# Replacements in a Three-Helix Minibinder against a Bacterial Translation Initiation Factor

The most distinctive feature of this site is a glycine at its center. It closes a short glycine-rich turn and leads into a strand, and with no side chain of its own it leaves backbone exposed for a binder to reach. The target is a translation initiation factor from a Saprospiraceae bacterium, possibly only one domain of it. Every structure here is a computed model, and every change in binding is a prediction, not a measurement.

Target sequence: MNKKNKPLNDLSQLNLAYSTNPNQSFDQEDDEVEISPKNKQKIRVRLDTRLRAGKAVTRIDGLEESDKVLEEMCKKFKQKCGVGGSVKEGEIMIQGDHVQKIIAELISLGYKDTKRSGG

Starting minibinder sequence: SNILYTIRIIVRKNPGSDFGAFDANDLVFDYFINNDLIELLGGFNVTQDEDGTVYVSIRDVPDDREEFEAFRAYMIEEAAELGAVAEVTMTEQ

Predicted starting complex, target first:
């Protein structure tokens, strides 16, 4: 499948074209995580210093987003910080100490309840 | 015992590949996070020379041959996916 289907006219809710039950989600194969409003998510960013030689990992916890969105956010953080990063068990981990930059970015994306945690 | 090892990786890109230090760094970081080896990232260093060859060192690694062989296989496979050839060794410090 080389391209997505053409948009259906000016309908804002695609599921109206498929269903007699408009409250059903038909296009989601993965509903393991319910999406909550960004400003209601309690995001905590902490520095993990258990690494030897004074190195650190920035850990982002509390995101209530799908795995696909978490991976997209991780890629963005990796690019902005110029470092490695990974998603594991709903947590985004970014190599190095980037706590303040990541908090600022999360707030700019609409995650207004983002704070530093764990010292 | 306090006997520790150094893992060294040499990655040479194939013709047409743009494999570089960022790719090697990301592969190692991702493996260590997803395999609960985060503490070993402290001894981790990546450099790249003028001909594009990437050098990775991971110091202060405990003697775990099984874990090493799994990591070695991962690095070889993932580098190949990105158009590069990795050589991975572990030697006593």
């Amino acid at each position: 499948m080389n391209k997505k289907n053409k948009p259906l006219n000016d309908l804002s809710q695609l599921n109206l074209a498929y269903s007699t039950n408009p409250n059903q989600s038909f296009d989601q194969e993965d509903d393991e995580v319910e999406i909550s409003p960004k400003n209601k998510q309690k995001i905590r960013v902490r520095l993990d210093t258990r690494l030897r030689a004074g190195k650190a990992v920035t850990r982002i916890d509390g995101l209530e987003e799908s795995d696909k969105v978490l991976e997209e956010m991780c890629k963005k953080f990796k690019q902005k910080c110029g470092v490695g990063g990974s998603v594991k068990e709903g947590e985004i981990m970014i190599q190095g100490d980037h706590v303040q930059k990541i908090i600022a970015e999360l707030i700019s994306l609409g995650y207004k309840d983002t704070k530093r945690s764990g010292g | 015992s306090n006997i520790l090892y150094t893992i060294r990786i040499i990655v040479r890109k194939n013709p047409g590949s743009d494999f570089g230090a960022f790719d090697a760094n990301d592969l190692v970081f991702d493996y260590f996070i997803n395999n609960d080896l985060i503490e070993l990232l402290g001894g981790f260093n990546v450099t790249q020379d003028e001909d594009g060859t990437v050098y990775v060192s991971i110091r202060d690694v405990p003697d775990d041959r099984e874990e090493f062989e799994a990591f070695r296989a991962y690095m070889i496979e993932e580098a190949a996916e990105l158009g590069a050839v990795a050589e991975v060794t572990m030697t006593e410090q």

The central glycine is the target's Gly85. Around it lie Gly82, Val83 and Gly84 in the turn, Lys78 on a helix, and the strand residues Ser86, Lys88, Met93 and Gln95. The binder meets this surface mainly with its first helix. There, Phe29 lies across the turn and neighboring strands, Asp26 pairs with target Lys78 and hydrogen-bonds to the backbone of Gly85, and Asn25 hydrogen-bonds to Gln95. Ile33, Asn34 and Asp36 continue toward Ser86 and Lys88. The second helix and following strand face a more charged region containing Asp48, Leu51, Arg52, Lys55 and Arg59. Below, "the parent" is the best design so far, beginning with the starting design.

## Met90→Arg

In silico, the Met90→Arg variant's affinity is on par with that of the parent, which stays in place. Binder residue 90 lies on the fourth strand, and neither the methionine nor the arginine holds a lasting contact with the target. A positive charge added away from the interface probably has little to act on.

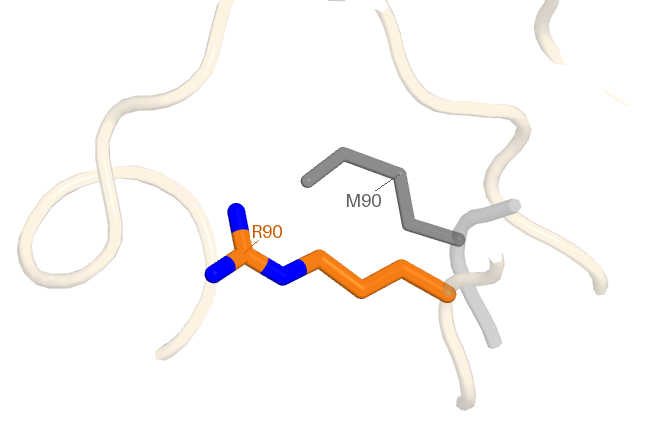
Close-up of Met90→Arg, colored gray for the old side chain, orange for the new one and blue for target residues, none of which is close enough to be drawn here. Only one of the repeated predictions is pictured each time, with dashes for its possible hydrogen bonds; the text goes by what most predictions agree on, which may be fewer bonds.

## Phe22→Tyr + Phe29→Tyr

Incorporating Phe22→Tyr + Phe29→Tyr is predicted to reduce affinity sharply, and the parent is kept. Both residues are on the first helix. In the parent, Phe22 touches target Val83, while Phe29 covers a broad patch from Val57 through the glycine turn to Gln95. The variant has no reliably modeled placement, so its contacts cannot be compared. The added hydroxyls may suit this largely nonpolar contact poorly, but the pair does not show which one matters.

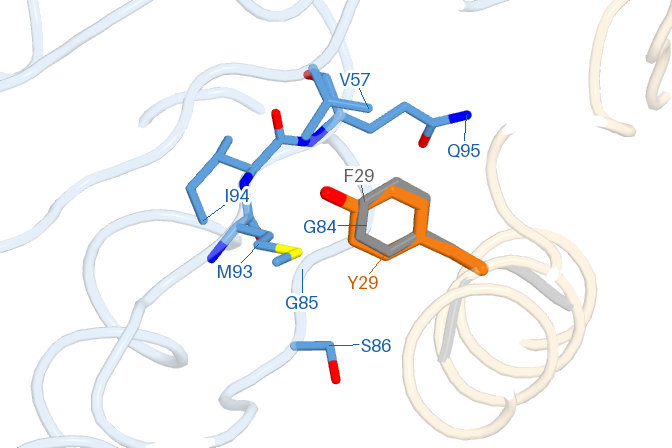
Close-up of Phe29→Tyr, laid onto the earlier design's pose, with target residues including Val57, Gly85, Met93 and Gln95.

## Phe29→Glu + Gly42→Trp

With the parent as the baseline, Phe29→Glu + Gly42→Trp is predicted to lower affinity for the target by a large margin, so neither replacement is carried forward. Phe29 is the broad aromatic contact of the first helix; Gly42, on the second, offers a backbone hydrogen bond to target Lys55. Again the model gives no trustworthy position for the new side chains. A charged glutamate is probably a poor substitute for an aromatic ring on this surface, though the tryptophan may also contribute.

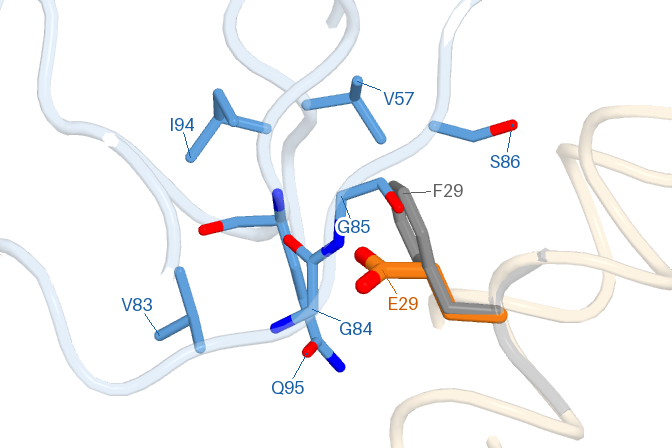
Close-up of Phe29→Glu, laid onto the earlier design's pose, with target residues including Val57, Val83, Gly85 and Gln95.

## Asp18→Thr + Ile38→Glu

The predicted effect of Asp18→Thr + Ile38→Glu on target engagement is a large improvement relative to the parent, and this design becomes the new parent. Residue 18 is in a loop without lasting target contact before or after. Ile38, on the second helix, rests against target Leu51 and Val57; Glu38 instead forms a salt bridge with Arg59, although it also lies near the negatively charged Asp48. The attraction to Arg59 plausibly outweighs that repulsion, but the two replacements are not separated.

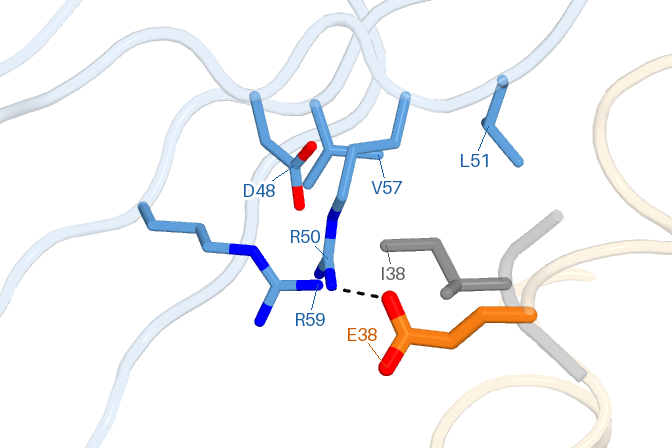
Close-up of Ile38→Glu with target residues Asp48, Arg50, Leu51, Val57 and Arg59.

## Asn25→Gln

In silico, the Asn25→Gln variant's affinity declines greatly relative to the parent, which is retained. Asn25 sits on the first helix and hydrogen-bonds to target Gln95. Glutamine has the same amide group on a longer side chain, yet here it loses that bond and makes only glancing contact with Gly82, Val83 and Gln95. The extra length probably places the amide less favorably.

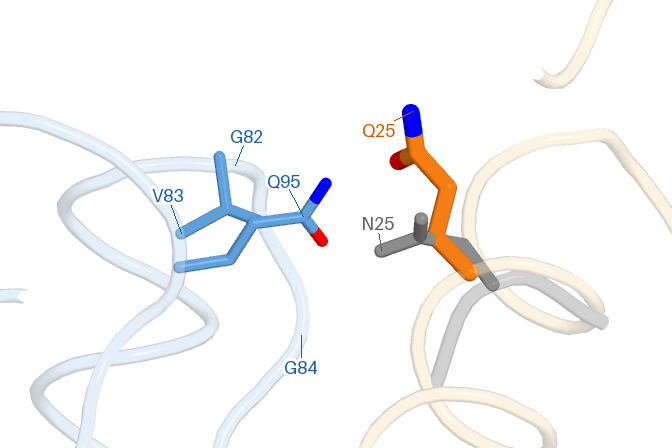
Close-up of Asn25→Gln with target residues Gly82, Val83, Gly84 and Gln95.

## Phe44→Leu + Thr53→Ile

Incorporating Phe44→Leu + Thr53→Ile is predicted to boost affinity, and the pair passes into the new parent. Residue 44 lies on the binder's second strand, where its backbone hydrogen-bonds to target Lys55; leucine preserves that bond. Residue 53, on the third strand, has no lasting target contact with either side chain. A backbone hydrogen bond from Gly42 to Lys55 also appears, but the contacts do not clearly explain the gain or assign it to one replacement.

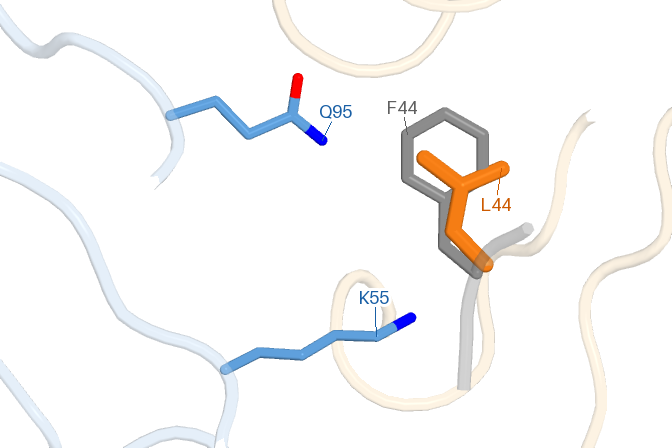
Close-up of Phe44→Leu with target residues Lys55 and Gln95.

## Asn34→Gln

With the parent as the baseline, Asn34→Gln is predicted to raise affinity for the target, and the glutamine is carried forward. Asn34, near the end of the first helix, hydrogen-bonds to target Ser86. Gln34 keeps that interaction and adds a hydrogen bond from its side chain to the backbone of Val87. The longer amide side chain probably gains from this second polar partner.

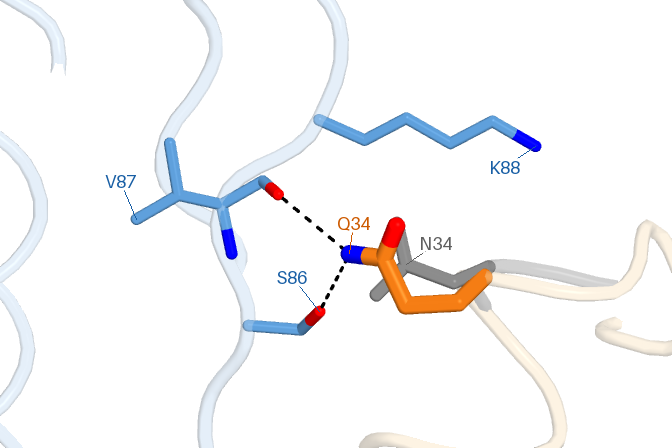
Close-up of Asn34→Gln with target residues Ser86, Val87 and Lys88.

## Ile33→Val + Glu78→Ala

The predicted effect of Ile33→Val + Glu78→Ala on target engagement is comparable to the parent, which remains unchanged. Ile33 sits on the first helix against target Ser86, Lys88 and Met93, with a backbone hydrogen bond to Lys88. Val33 retains all of these. Residue 78, on the third helix, lacks a lasting target contact either way. Valine is smaller but still nonpolar, which probably lets it serve the same surface.

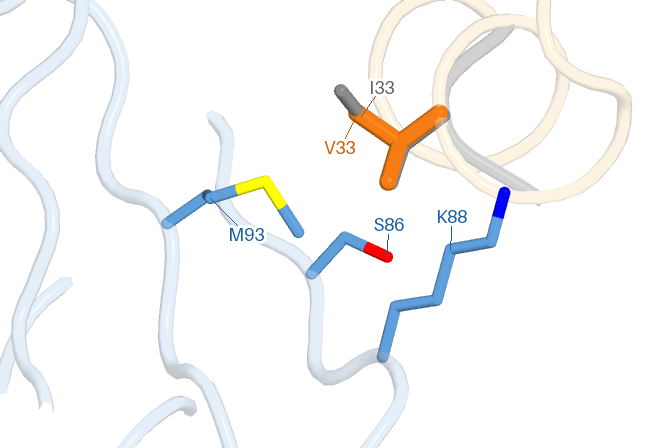
Close-up of Ile33→Val with target residues Ser86, Lys88 and Met93.

## Gln34→Phe + Gly42→Trp

In silico, the Gln34→Phe + Gly42→Trp variant's affinity declines greatly relative to the parent, and both replacements are dropped. Phe34 gives up the hydrogen bonds to target Ser86 and Val87 and settles against Lys3 and Lys4 instead. Trp42 gains firmer contact with Leu51 and Arg52, where glycine had touched the surface only lightly, but binder Asp60 loses its salt bridge with Arg52. Phenylalanine cannot replace the amide's hydrogen bonds, a likely part of the loss; the tryptophan's share remains unknown.

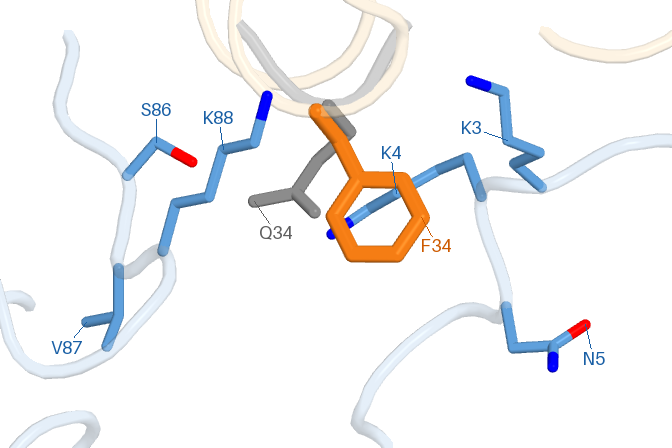
Close-up of Gln34→Phe with target residues including Lys3, Lys4, Ser86 and Val87.

## Ile33→Val + Glu38→His

Incorporating Ile33→Val + Glu38→His is not predicted to alter affinity appreciably, so the parent stands. Val33 still lies against target Ser86, Lys88 and Met93 but loses its backbone bond to Lys88, while the backbone of Gln34 gains one to the same residue. His38 gives up the salt bridge with Arg59 and the proximity to Asp48, and rests against Met93. These exchanges may roughly balance, suggesting that polar histidine is tolerable at position 38 in this combination.

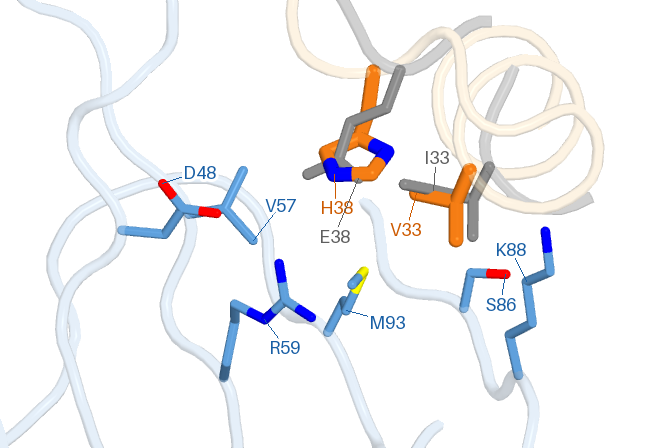
Close-up of Ile33→Val + Glu38→His with target residues including Asp48, Arg59, Lys88 and Met93.

## Phe29→Tyr

With the parent as the baseline, Phe29→Tyr is predicted to lower affinity for the target drastically, and phenylalanine is retained. Phe29 reaches target Val57, Gly84, Gly85, Ser86, Met93 and Gln95; Tyr29 keeps only Gly84 and Gln95. Elsewhere, Glu38 loses its salt bridge with Arg59. Tyrosine preserves the aromatic ring, so the added polar hydroxyl is the probable source of the poor fit. Here the replacement stands alone, and the predicted loss belongs to it.

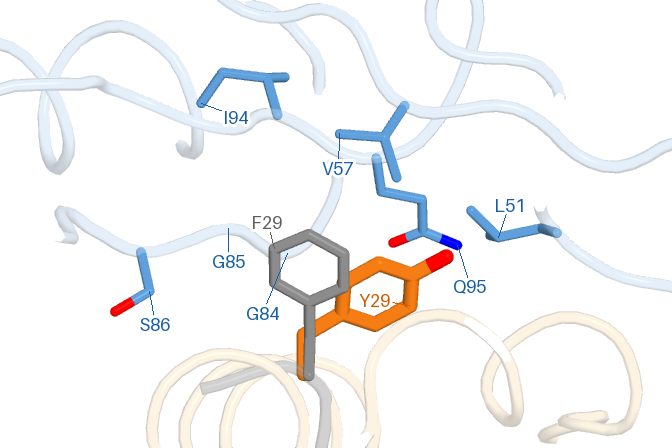
Close-up of Phe29→Tyr with target residues including Val57, Gly84, Gly85 and Gln95.

## Phe22→Tyr

The predicted effect of Phe22→Tyr on target engagement is comparable to the parent, which is kept. Phe22, early in the first helix, lies against target Gly82; Tyr22 does the same and also touches Val83. Both side chains have an aromatic ring, which probably explains the similar contact. On its own, the extra hydroxyl appears tolerable here.

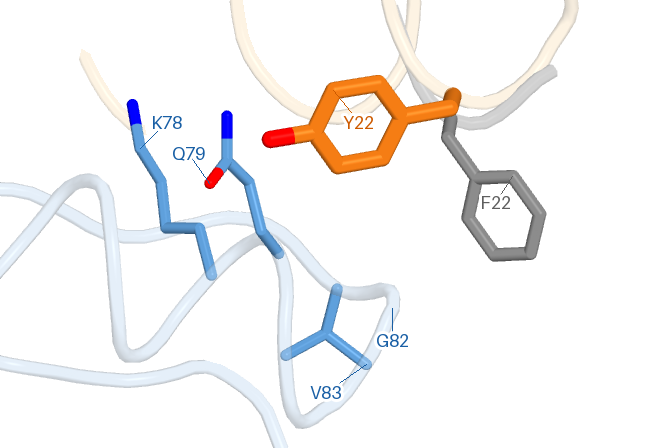
Close-up of Phe22→Tyr with target residues Lys78, Gln79, Gly82 and Val83.

## Phe29→Leu + Glu77→Ile

In silico, the Phe29→Leu + Glu77→Ile variant's affinity falls far below that of the parent, which stays in place. Leucine at position 29 is nonpolar but has no aromatic ring, and probably cannot cover the same broad surface. Residue 77, on the third helix, makes no lasting target contact in the parent. Neither new side chain has a dependable modeled position, and the pair leaves their contributions unseparated.

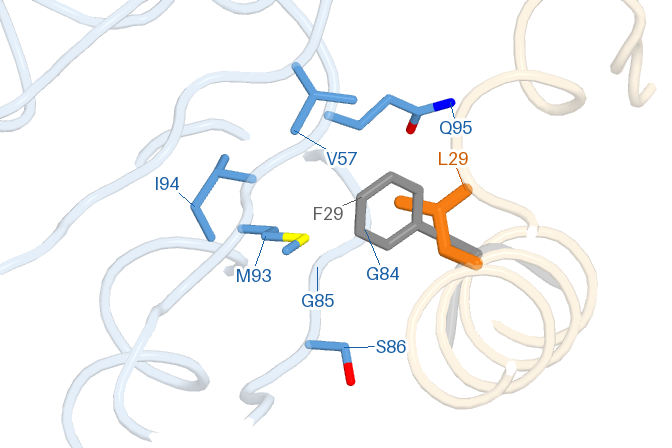
Close-up of Phe29→Leu with target residues including Val57, Gly85, Met93 and Gln95.

## Asp26→Glu

Incorporating Asp26→Glu is predicted to reduce affinity severely, so aspartate remains in the parent. Asp26, on the first helix, forms a salt bridge with target Lys78, hydrogen-bonds to the backbone of Gly85 and touches Gly84. Glu26 keeps the salt bridge but loses both glycine interactions. Since the charge is unchanged, the longer side chain is the likely problem.

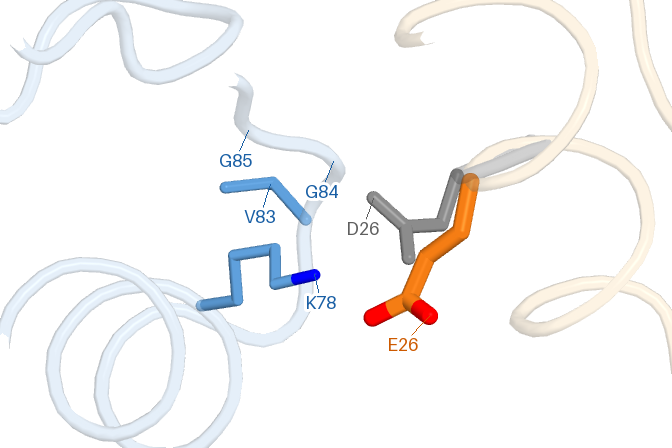
Close-up of Asp26→Glu with target residues Lys78, Val83, Gly84 and Gly85.

## Glu38→Leu + Leu44→Tyr

With the parent as the baseline, Glu38→Leu + Leu44→Tyr is predicted to lower affinity for the target, and neither replacement is adopted. Leu38 loses the salt bridge with target Arg59 and only grazes Arg50, Leu51 and Arg59. Tyr44 exchanges the backbone hydrogen bond to Lys55 for a hydrogen bond to Gln95. A nonpolar side chain cannot answer the charge of Arg59, a plausible part of the loss, but the effects of the two positions remain entangled.

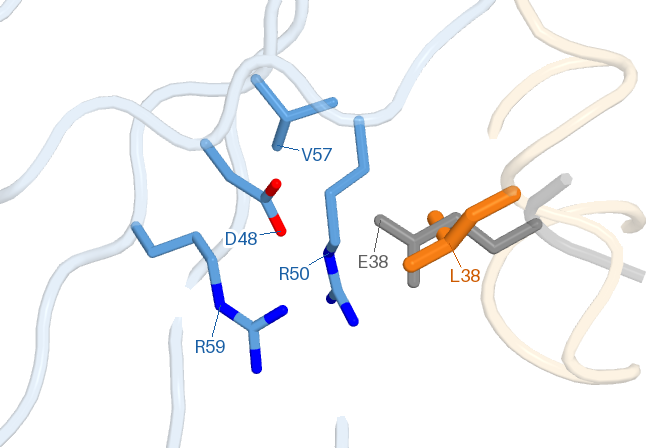
Close-up of Glu38→Leu with target residues Asp48, Arg50, Val57 and Arg59.

## Asp26→Trp + Glu38→Tyr

The predicted effect of Asp26→Trp + Glu38→Tyr on target engagement is a severe reduction relative to the parent, which is retained. Trp26 touches target Val83 and Gly84 and hydrogen-bonds to the backbone of Val83, but loses the salt bridge with Lys78 and the bond to Gly85. Tyr38 hydrogen-bonds to Asp48 and lies against Leu51 and Val57, without the salt bridge to Arg59. Losing both acidic side chains probably hurts beside these positive partners, though the combination hides each one's share.

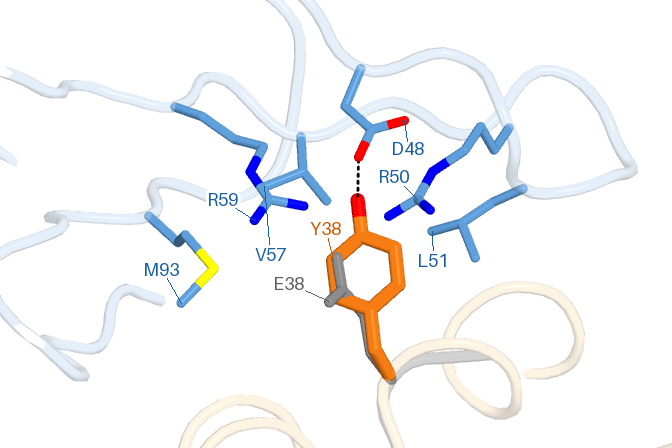
Close-up of Glu38→Tyr with target residues including Asp48, Leu51, Val57 and Arg59.

## Phe29→Glu + Glu78→Leu

In silico, the Phe29→Glu + Glu78→Leu variant's affinity declines greatly relative to the parent, which is not replaced. Glu29 puts a negative charge where Phe29 makes its broad, largely nonpolar contact, a probable cause of the loss. Residue 78 has no lasting target contact in the parent. The modeled placement of both new side chains is unreliable, so the contacts cannot settle the matter.

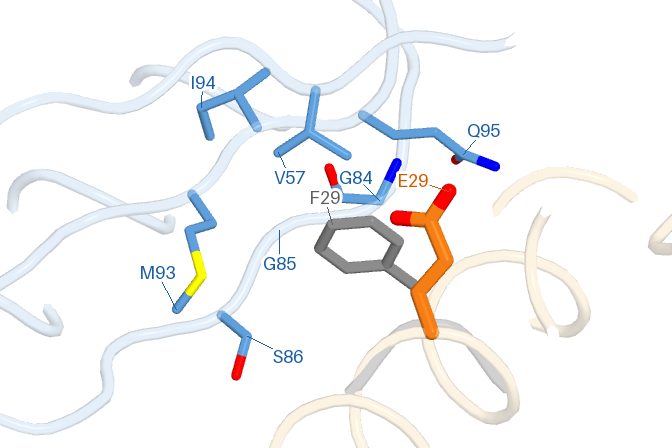
Close-up of Phe29→Glu, laid onto the earlier design's pose, with target residues including Val57, Gly85, Met93 and Gln95.

## The Final Design

The best design overall is the parent carrying Asp18→Thr, Ile38→Glu, Phe44→Leu, Thr53→Ile and Asn34→Gln. Its predicted affinity is far better than that of the starting design, and its interface is modeled with confidence.

Final minibinder sequence: SNILYTIRIIVRKNPGSTFGAFDANDLVFDYFIQNDLEELLGGLNVTQDEDGIVYVSIRDVPDDREEFEAFRAYMIEEAAELGAVAEVTMTEQ

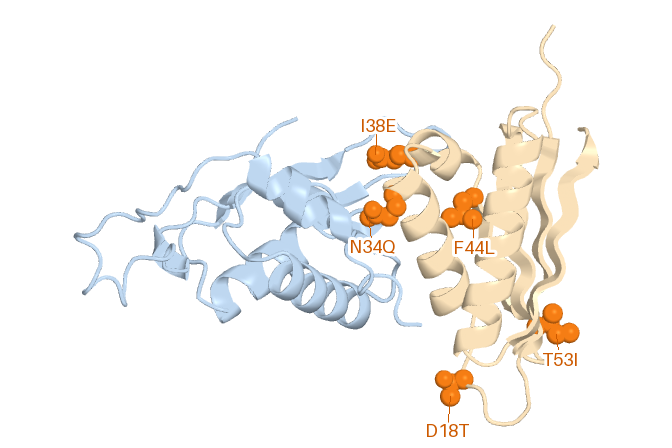
The whole final complex, with the target in pale blue, the binder in pale orange and the side chains that differ from the starting design as orange spheres.

## What This Target Wants from a Binder

The predictions favor a first helix that fits closely over the glycine turn. Position 29 calls for phenylalanine: tyrosine alone is predicted to be far worse, and the leucine and glutamate combinations also fare badly. Position 26 favors aspartate, short enough to join Lys78 and the backbone of Gly85; glutamate keeps only the first partner. Position 25 favors asparagine over glutamine for reaching Gln95.

Farther along the helix, the longer amide is preferred. Glutamine at position 34 reaches both Ser86 and the backbone of Val87, whereas phenylalanine appears only in a poor combination. Position 33 needs a nonpolar side chain, and valine seems to serve about as well as isoleucine in the pairs tried. Position 22 accepts phenylalanine or tyrosine.

On the second helix, position 38 appears to suit a polar side chain near Arg59. Glutamate arrives with a large predicted gain and histidine holds level in combination, while leucine and tyrosine occur only in weaker pairs. Leucine at position 44 is compatible with the backbone bond to Lys55, though its own benefit is unproven. Tryptophan at position 42 is a doubtful choice, having appeared only in two poor combinations.

The main things to avoid are altering the aromatic contact at position 29 and assuming that similar chemistry means a similar fit. One extra carbon is predicted to hurt at positions 25 and 26 but help at position 34. Asp30 and Asp36, which reach Ser86 and Lys88, are never varied, so their contacts are reasons to keep them rather than proof that they are needed.